Q: The target is the ferric uptake regulation protein, with this sequence: MNQDQLLQRAERLCEQRGIRFTPTRRQVFRLLAAHGNAISAYDLLAQLQQTEAHAKPPTVYRALDFLLEQGFAHKVESLNAFIFCCHFDHAHPMQLLICDRCGEVVELHDSAIDGAFSEQAHLHGFTITNKTIEAHGQCARCTPTVGSQHEG

The starting minibinder is: MKRNRRRRRRRRRRRKKEEFRREFEEWYDAAERRLERAKRRGSKGAAKLEEEFEFYNKLYFKFEEDDENFDEVREEFERMKRRR

Modelled complex:
């Protein structure tokens, strides 16, 4: 899905929720969606300033707080960085693989993983109200391999 | 009893951070306005105000990056307020 389609869907959701999707909020949304990996607020501000030269740290953090609240973004605490949530308009749990070394994030959409959690919750009499699954490690580019040369 | 004490401590800490954020943002916005006015007028003091504002920017990032920075950021902010 391209960024224009994602933005249009987000605009529709904001209208349905009765909240303002301001020009700055839309621009930060675009920057996150285009980045693809985890990005720090510092780097995000630098990108925002290319179109909003007056933007300051509160500018980007207020927009990020909005995006986090609406489910459009997720904060990766270990990296002090933010990722875009491309499936923000579906009621589904997030399943993330996070590279602690380079910030690469892979979003999974595996029903078998969700099913395993639901089955275990059922067996323990547990009711799941929300769920986020994060696995931290190293991506292929950051994982050393003995006796192997992987040219990227 | 232990659970209630921990829960009350977390609420107090979060409230303190929110109160600090509110005050810090007020001072931040005021510093920004002073700098913008000085730039529009071409005042000689604009460079000093710009340096001060950059320190506010640095503190803002530090505050937002890690909850463990809160006490240090608060101390630096209070020191800055006293020099003002």
């Amino acid at each position: 899905m391209n960024q224009d389609q994602l933005l249009q869907r987000a605009e529709r959701l904001c209208e349905q929720r009765g909240i303002r999707f301001t020009p700055t909020r839309r621009q930060v949304f675009r920057l996150l969606a285009a980045h693809g990996n985890a990005i720090s607020a510092y780097d995000l501000l630098a990108q925002l300033q290319q179109t909003e030269a007056h933007a300051k740290p509160p500018t980007v953090y207020r927009a990020l707080d909005f995006l986090l609240e609406q489910g459009f973004a997720h904060k990766v605490e270990s990296l002090n960085a933010f990722i875009f949530c491309c499936h923000f308009d579906h009621a589904h749990p997030m399943q993330l693989l996070i590279c602690d070394r380079c910030g690469e994030v892979v979003e999974l959409h595996d029903s078998a993983i969700d099913g395993a959690f639901s089955e275990q919750a059922h067996l323990h009499g547990f009711t799941i109200t929300n769920k986020t699954i994060e696995a931290h490690g190293q991506c292929a580019r950051c994982t050393p391999t003995v006796g192997s040369q992987h040219e990227g | 009893m232990k659970r209630n004490r921990r829960r009350r401590r977390r609420r107090r800490r979060r409230r303190k951070k929110e109160e600090f954020r509110r005050e810090f943002e007020e001072w931040y916005d005021a510093a920004e306005r002073r700098l913008e006015r000085a730039k529009r007028r071409g005042s000689k003091g604009a460079a000093k105000l710009e340096e001060e504002f950059e320190f506010y920017n640095k503190l803002y990032f530090k505050f937002e990056e890690d909850d463990e920075n809160f006490d240090e950021v608060r101390e630096e902010f209070e020191r800055m307020k006293r020099r003002r």

A: Every structure and effect described here comes from computational prediction, and none has been confirmed by experiment.

Q: In the model, does Asp29→Glu + Ala31→Ile in the binder tighten or loosen the complex?

A: It tightens the modelled complex. Both positions lie in the binder's first helix. Asp29 only grazes the target's Arg62, and neither Glu29 nor Ile31 makes a lasting contact, so the contacts don't explain the gain. This variant becomes the parent, the best design so far, on which further mutations are made.

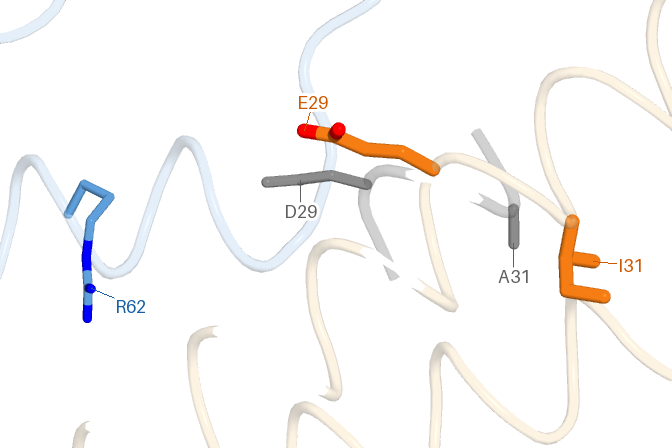
Asp29→Glu + Ala31→Ile near the target's Arg62, with old side chains in gray, new ones in orange and target residues in blue. Dashes in these pictures mark polar contacts in a single prediction; the text follows the consensus of the predictions, so the two can differ.

Q: What happens to predicted affinity when Arg21→Phe + Phe53→Leu is introduced?

A: It falls sharply, and the model finds no reliable placement for the binder. Arg21, in the first helix, has no stable target contact in the parent, while Phe53, in the second, rests against the target's Lys56. Losing a charge or reshaping that contact could be responsible. The parent stays.

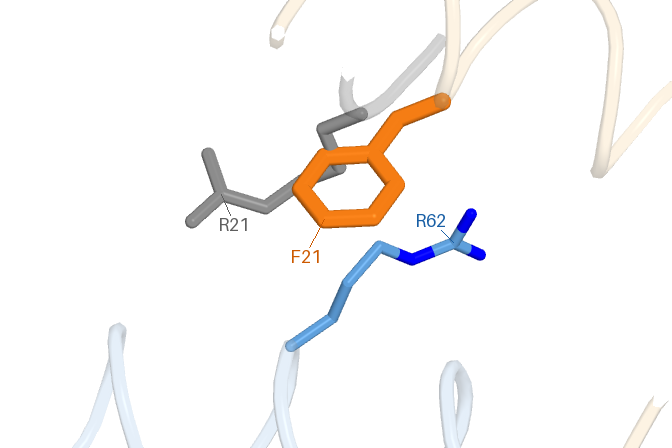
Arg21→Phe, shown with the target's Arg62.

Q: Does Arg21→Tyr + Tyr28→Arg help or hurt?

A: It hurts predicted binding badly, leaving the binding mode uncertain. The parent's Tyr28, in the first helix, lies against the target's Lys56 and Pro58. Arginine would bring a positive charge close to that lysine, which may be unfavorable, though the mutation at 21 could also contribute.

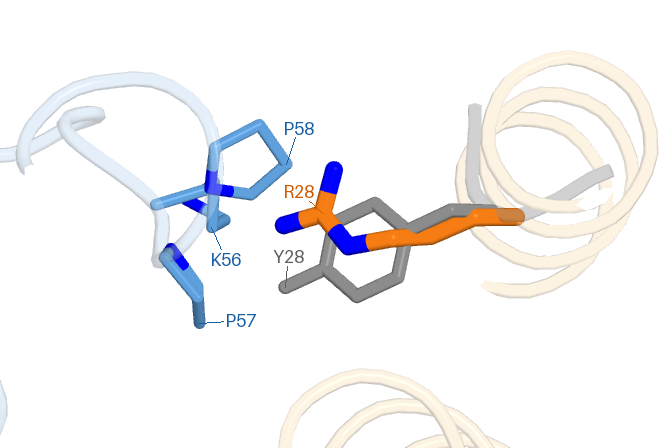
Tyr28→Arg, overlaid on the parent's pose, with the target's Lys56, Pro57 and Pro58.

Q: If we swap in Glu32→Tyr + Phe61→Trp, does the binder hold on any differently?

A: Yes, it is predicted to lose much of its hold, with no dependable docking. In the parent, first-helix Glu32 forms a salt bridge with the target's Lys56, which tyrosine cannot replace. Second-helix Phe61 nestles among the target's Ala41, Tyr42, Leu45, Pro57 and Tyr61, a largely hydrophobic pocket where tryptophan may be too bulky.

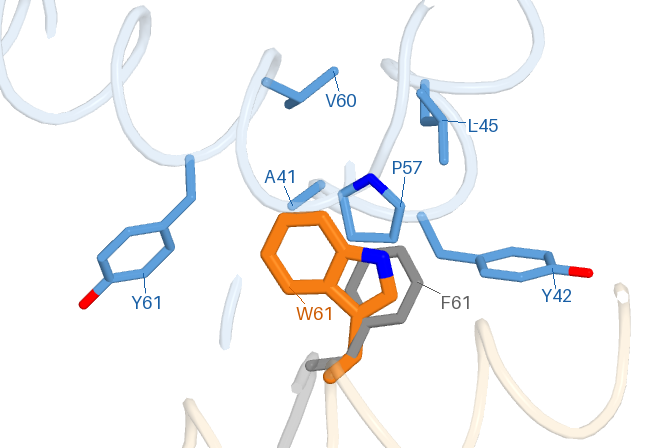
Phe61→Trp among the target's Ala41, Tyr42, Leu45, Pro57, Val60 and Tyr61.

Q: Does Tyr28→Phe + Asn57→Gly tighten or loosen the modelled complex?

A: It loosens it greatly, and no clear arrangement emerges. Phenylalanine keeps the ring at 28 and drops only the hydroxyl. Glycine removes the side chain with which the binder's Asn57 touches the target's Pro57, and its flexibility may also weaken the second helix. The two effects can't be separated.

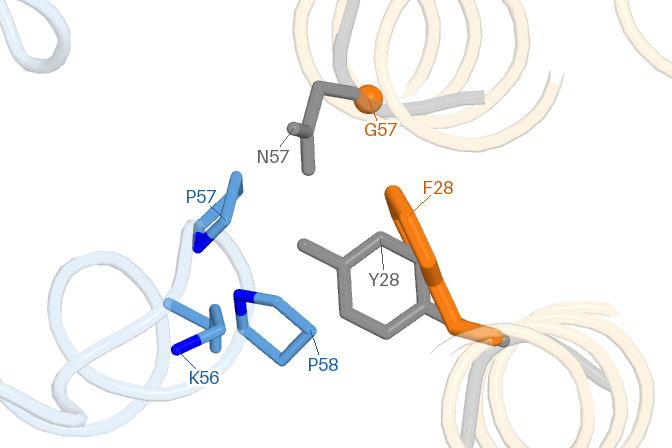
Tyr28→Phe + Asn57→Gly, superimposed on the parent's pose, with the target's Lys56, Pro57 and Pro58.

Q: What does Tyr60→Asn + Phe61→His do to computed affinity?

A: It drops steeply, and the binder's position becomes uncertain. The parent's Tyr60 covers the target's Pro57, Pro58 and Tyr61, next to the pocket that the binder's Phe61 fills. Aromatic faces stack well on proline rings, so two smaller, more polar side chains probably serve this patch poorly.

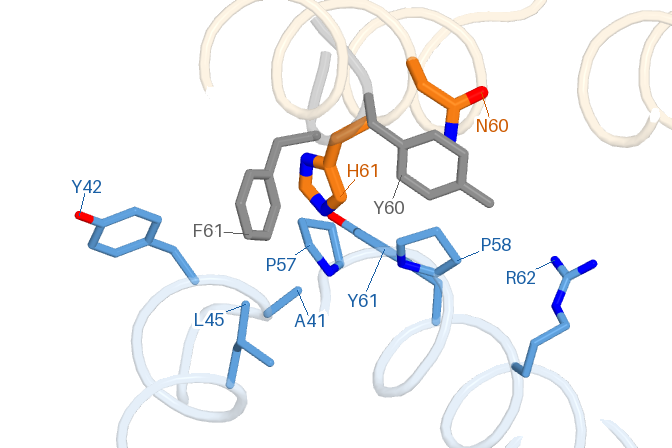
Tyr60→Asn + Phe61→His, overlaid on the parent's pose, with the target's Ala41, Tyr42, Leu45, Pro57, Pro58, Tyr61 and Arg62.

Q: Does Arg21→Glu + Tyr28→His help or hurt?

A: It hurts a great deal in the prediction, which gives no trustworthy complex. Histidine offers a more polar surface than tyrosine to the target's Pro58, and glutamate reverses the charge at 21. Arg21 may matter despite lacking a stable contact here, but each replacement of it so far comes with another mutation.

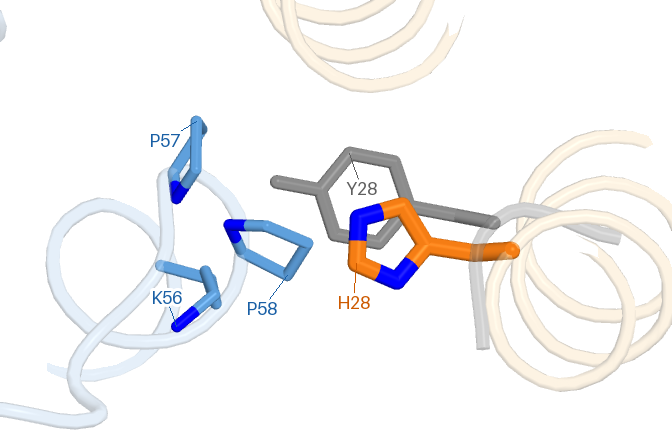
Tyr28→His, placed on the parent's pose, with the target's Lys56, Pro57 and Pro58.

Q: With Tyr28→Phe + Glu64→Asp swapped in, does the binder's hold change?

A: Yes, its predicted hold is far weaker, with no settled pose. The parent's Glu64, in the second helix, leans on the target's Tyr61. Aspartate is shorter and may bring its charge against that ring while offering less carbon surface. Phe28 now features in two large losses, so it may share the blame.

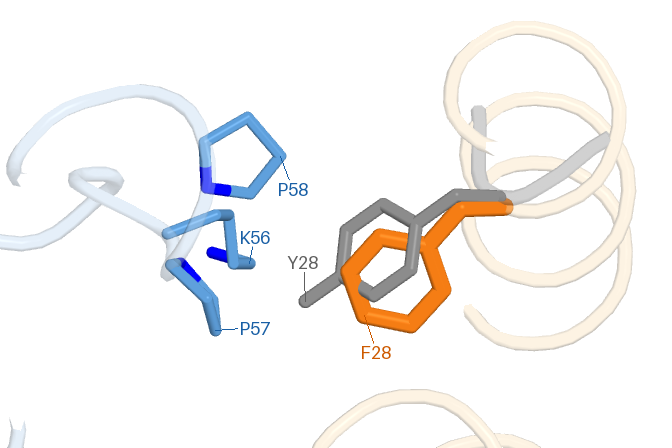
Tyr28→Phe, superimposed on the parent's pose, with the target's Lys56, Pro57 and Pro58.

Q: In the model, does Tyr60→Phe + Glu64→Met tighten or loosen the complex?

A: It tightens the modelled complex. The partners stay the same: Phe60 covers the target's Pro57, Pro58 and Tyr61, and Met64 lies against that same tyrosine. Shedding a hydroxyl and a charge plausibly suits this nonpolar surface, though neither mutation can be credited alone. Both are carried forward in the new parent.

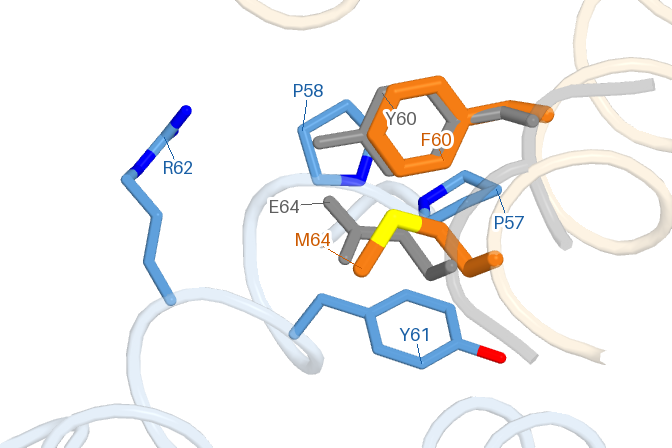
Tyr60→Phe + Glu64→Met beside the target's Pro57, Pro58, Tyr61 and Arg62.

Q: What happens to predicted affinity with Phe53→Leu + Asn57→Gln?

A: It falls a long way, and the model cannot place the binder with confidence. Leucine alters the contact with the target's Lys56, and glutamine lengthens a side chain that already reaches the target's Pro57. Crowding there is possible, but Leu53 also appears in an earlier large loss.

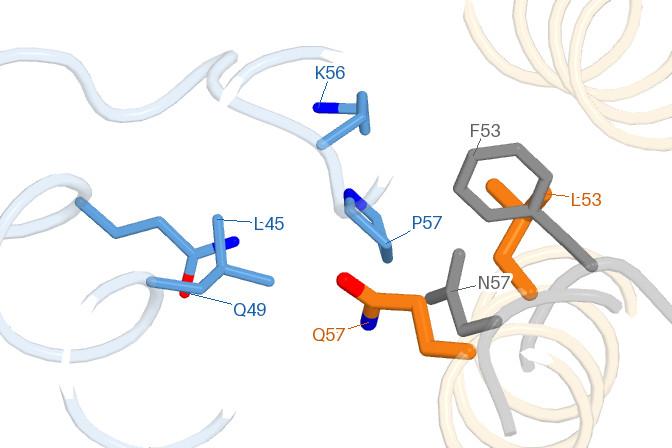
Phe53→Leu + Asn57→Gln with the target's Leu45, Gln49, Lys56 and Pro57.

Q: Does Glu25→Trp + Met64→Leu help or hurt?

A: It hurts the predicted interaction severely, leaving no convincing pose. The parent's Glu25, in the first helix, touches the target's Pro58 and forms a salt bridge with its Arg62. Tryptophan gives up that charge pairing and adds bulk. Branched leucine may also fit the target's Tyr61 less well than flexible methionine.

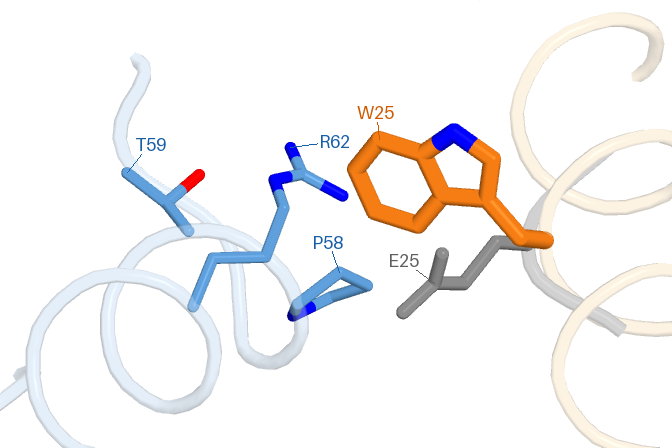
Glu25→Trp, overlaid on the parent's pose, with the target's Pro58, Thr59 and Arg62.

Q: If we swap in Phe60→Gln + Asp66→Glu, does the binder hold on differently?

A: Yes, it loses much of its predicted grip and has no well-defined placement. The binder's Asp66 sits in a loop without a lasting target contact, and glutamate keeps its charge. The likelier cause is replacing the ring over the target's Pro57, Pro58 and Tyr61 with a polar amide.

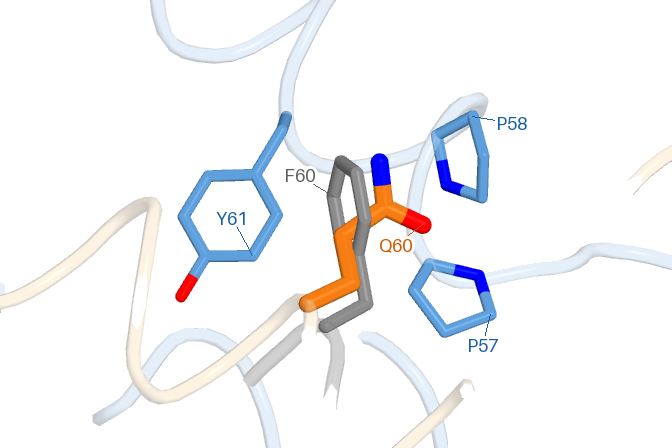
Phe60→Gln beside the target's Pro57, Pro58 and Tyr61.

Q: Does Tyr28→Leu + Phe61→His tighten or loosen the computed complex?

A: It loosens it, though the binder still docks. Leu28 keeps the contact with the target's Pro58 but loses Lys56. His61 still touches the target's Tyr42, Pro57 and Tyr61, and gains a hydrogen bond to Tyr61, but no longer reaches Ala41 or Leu45. The new bond apparently doesn't make up for the lost packing, so the parent stays.

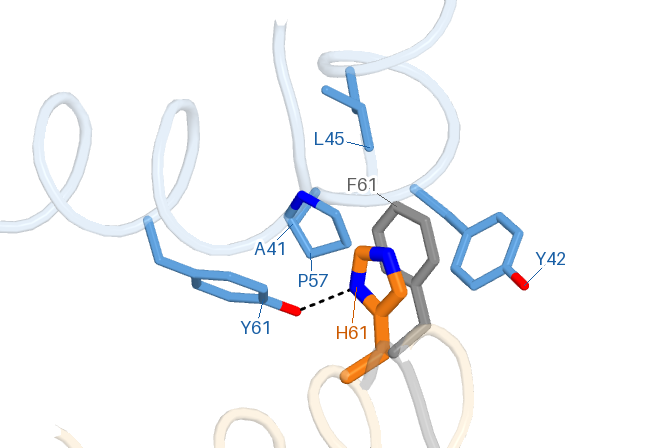
Phe61→His among the target's Ala41, Tyr42, Leu45, Pro57 and Tyr61.

Q: How does predicted affinity respond to Glu25→Ile + Tyr28→Met?

A: It falls heavily, and the docking becomes unreliable. Isoleucine cannot form the salt bridge that the binder's Glu25 makes with the target's Arg62. Methionine replaces the ring against the target's Lys56 and Pro58 with a flexible nonpolar chain. This variant alone doesn't show which matters more.

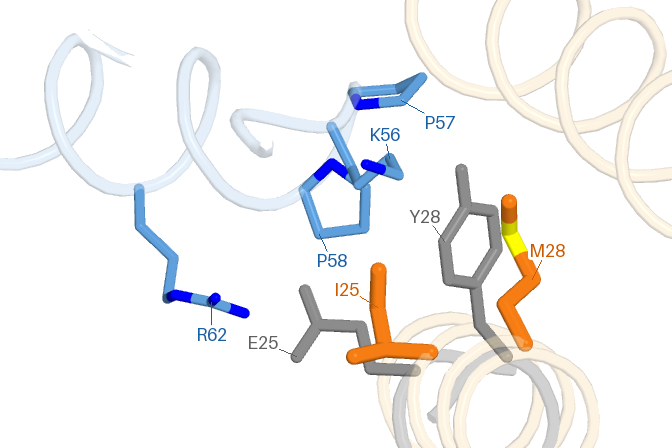
Glu25→Ile + Tyr28→Met, placed on the parent's pose, with the target's Lys56, Pro57, Pro58 and Arg62.

Q: Does Phe60→Leu + Met64→Thr help or hurt?

A: It hurts markedly in the model, which settles on no clear complex. Both original side chains lie against the target's Tyr61, and Phe60 also covers its Pro57 and Pro58. Leucine is hydrophobic but lacks a flat face, and threonine is short and less suited to a helix, so coverage of this patch probably suffers.

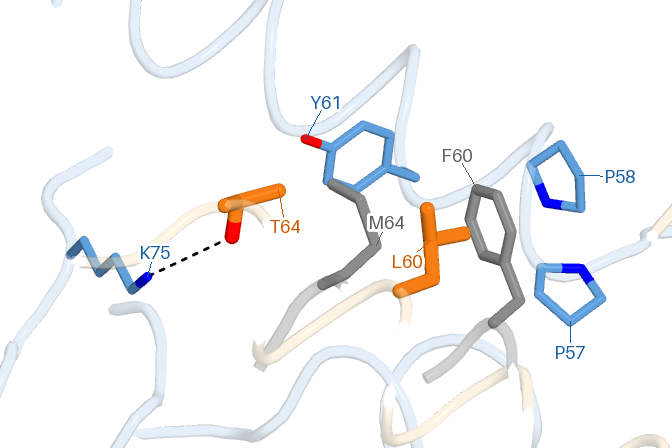
Phe60→Leu + Met64→Thr with the target's Pro57, Pro58, Tyr61 and Lys75.

Q: If we swap in Tyr28→Met + Phe53→Ser, does the binder hold on any differently?

A: Yes, it is predicted to hold on far better. Met28 keeps the contact with the target's Pro58 but not Lys56, and Ser53 only brushes that lysine. The binder's Glu32 now packs against Lys56, so removing both rings may make room for a closer fit between these opposite charges. Neither mutation is tested alone, but Met28 is evidently acceptable here, which points toward Ile25 in the earlier loss. This variant becomes the parent.

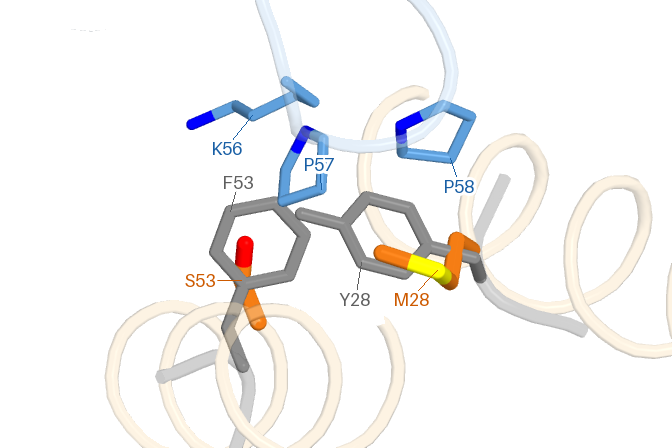
Tyr28→Met + Phe53→Ser beside the target's Lys56, Pro57 and Pro58.

Q: In the model, does Phe61→Val + Met64→Tyr tighten or loosen the complex?

A: It loosens the modelled complex drastically, with no credible pose. Valine is probably too short to fill the pocket formed by the target's Ala41, Tyr42, Leu45, Pro57 and Tyr61. Tyrosine at 64 also puts a rigid ring where methionine can adapt to the target's Tyr61. The parent stays.

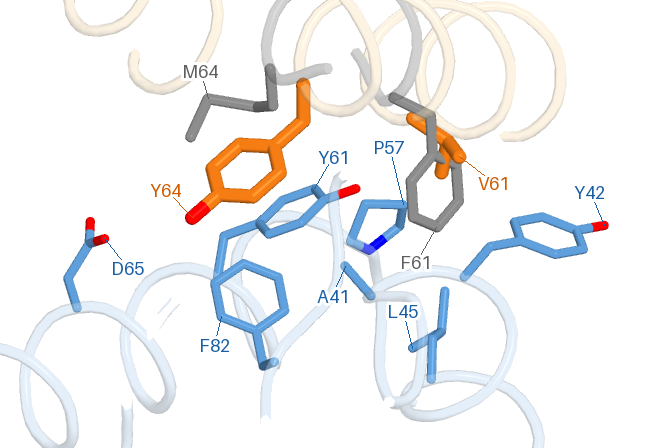
Phe61→Val + Met64→Tyr with the target's Ala41, Tyr42, Leu45, Pro57, Tyr61, Asp65 and Phe82.

Q: Which design comes out best overall?

A: The one carrying Tyr28→Met + Asp29→Glu + Ala31→Ile + Phe53→Ser + Tyr60→Phe + Glu64→Met. It is predicted to bind far better than the starting design, and its interface is modelled with confidence.

Its sequence is: MKRNRRRRRRRRRRRKKEEFRREFEEWMEAIERRLERAKRRGSKGAAKLEEESEFYNKLFFKFMEDDENFDEVREEFERMKRRR

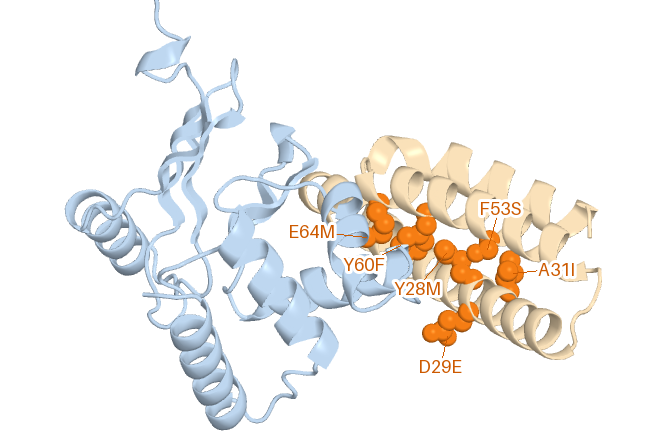
The whole final complex, with the target in pale blue, the binder in pale orange and side chains that differ from the start as orange spheres.

Q: What does this target want from a binder?

A: The predictions favor a nonpolar center edged by complementary charges. In the binder's second helix, Phe61 fills the pocket of the target's Ala41, Tyr42, Leu45, Pro57 and Tyr61, while Phe60 covers the target's two prolines, Pro57 and Pro58, and its Tyr61. Flexible Met64 lies against that tyrosine, Asn57 touches the target's Pro57, and Glu65 adds packing and a backbone hydrogen bond with the target's Asn80.

In the first helix, the final model pairs the binder's Glu25 with the target's Arg62, Glu32 with Lys56, and Arg21 with Asp65. Methionine at 28, against the target's Pro58, is favored together with a small serine at 53.

The predictions argue against removing those charges, giving up the aromatic ring at 60, replacing Phe61 with anything larger, smaller or more polar, and changing the length of Asn57. Because every variant changes two positions, these preferences are inferred from pairs, and a residue that fares poorly with one partner may do well with another.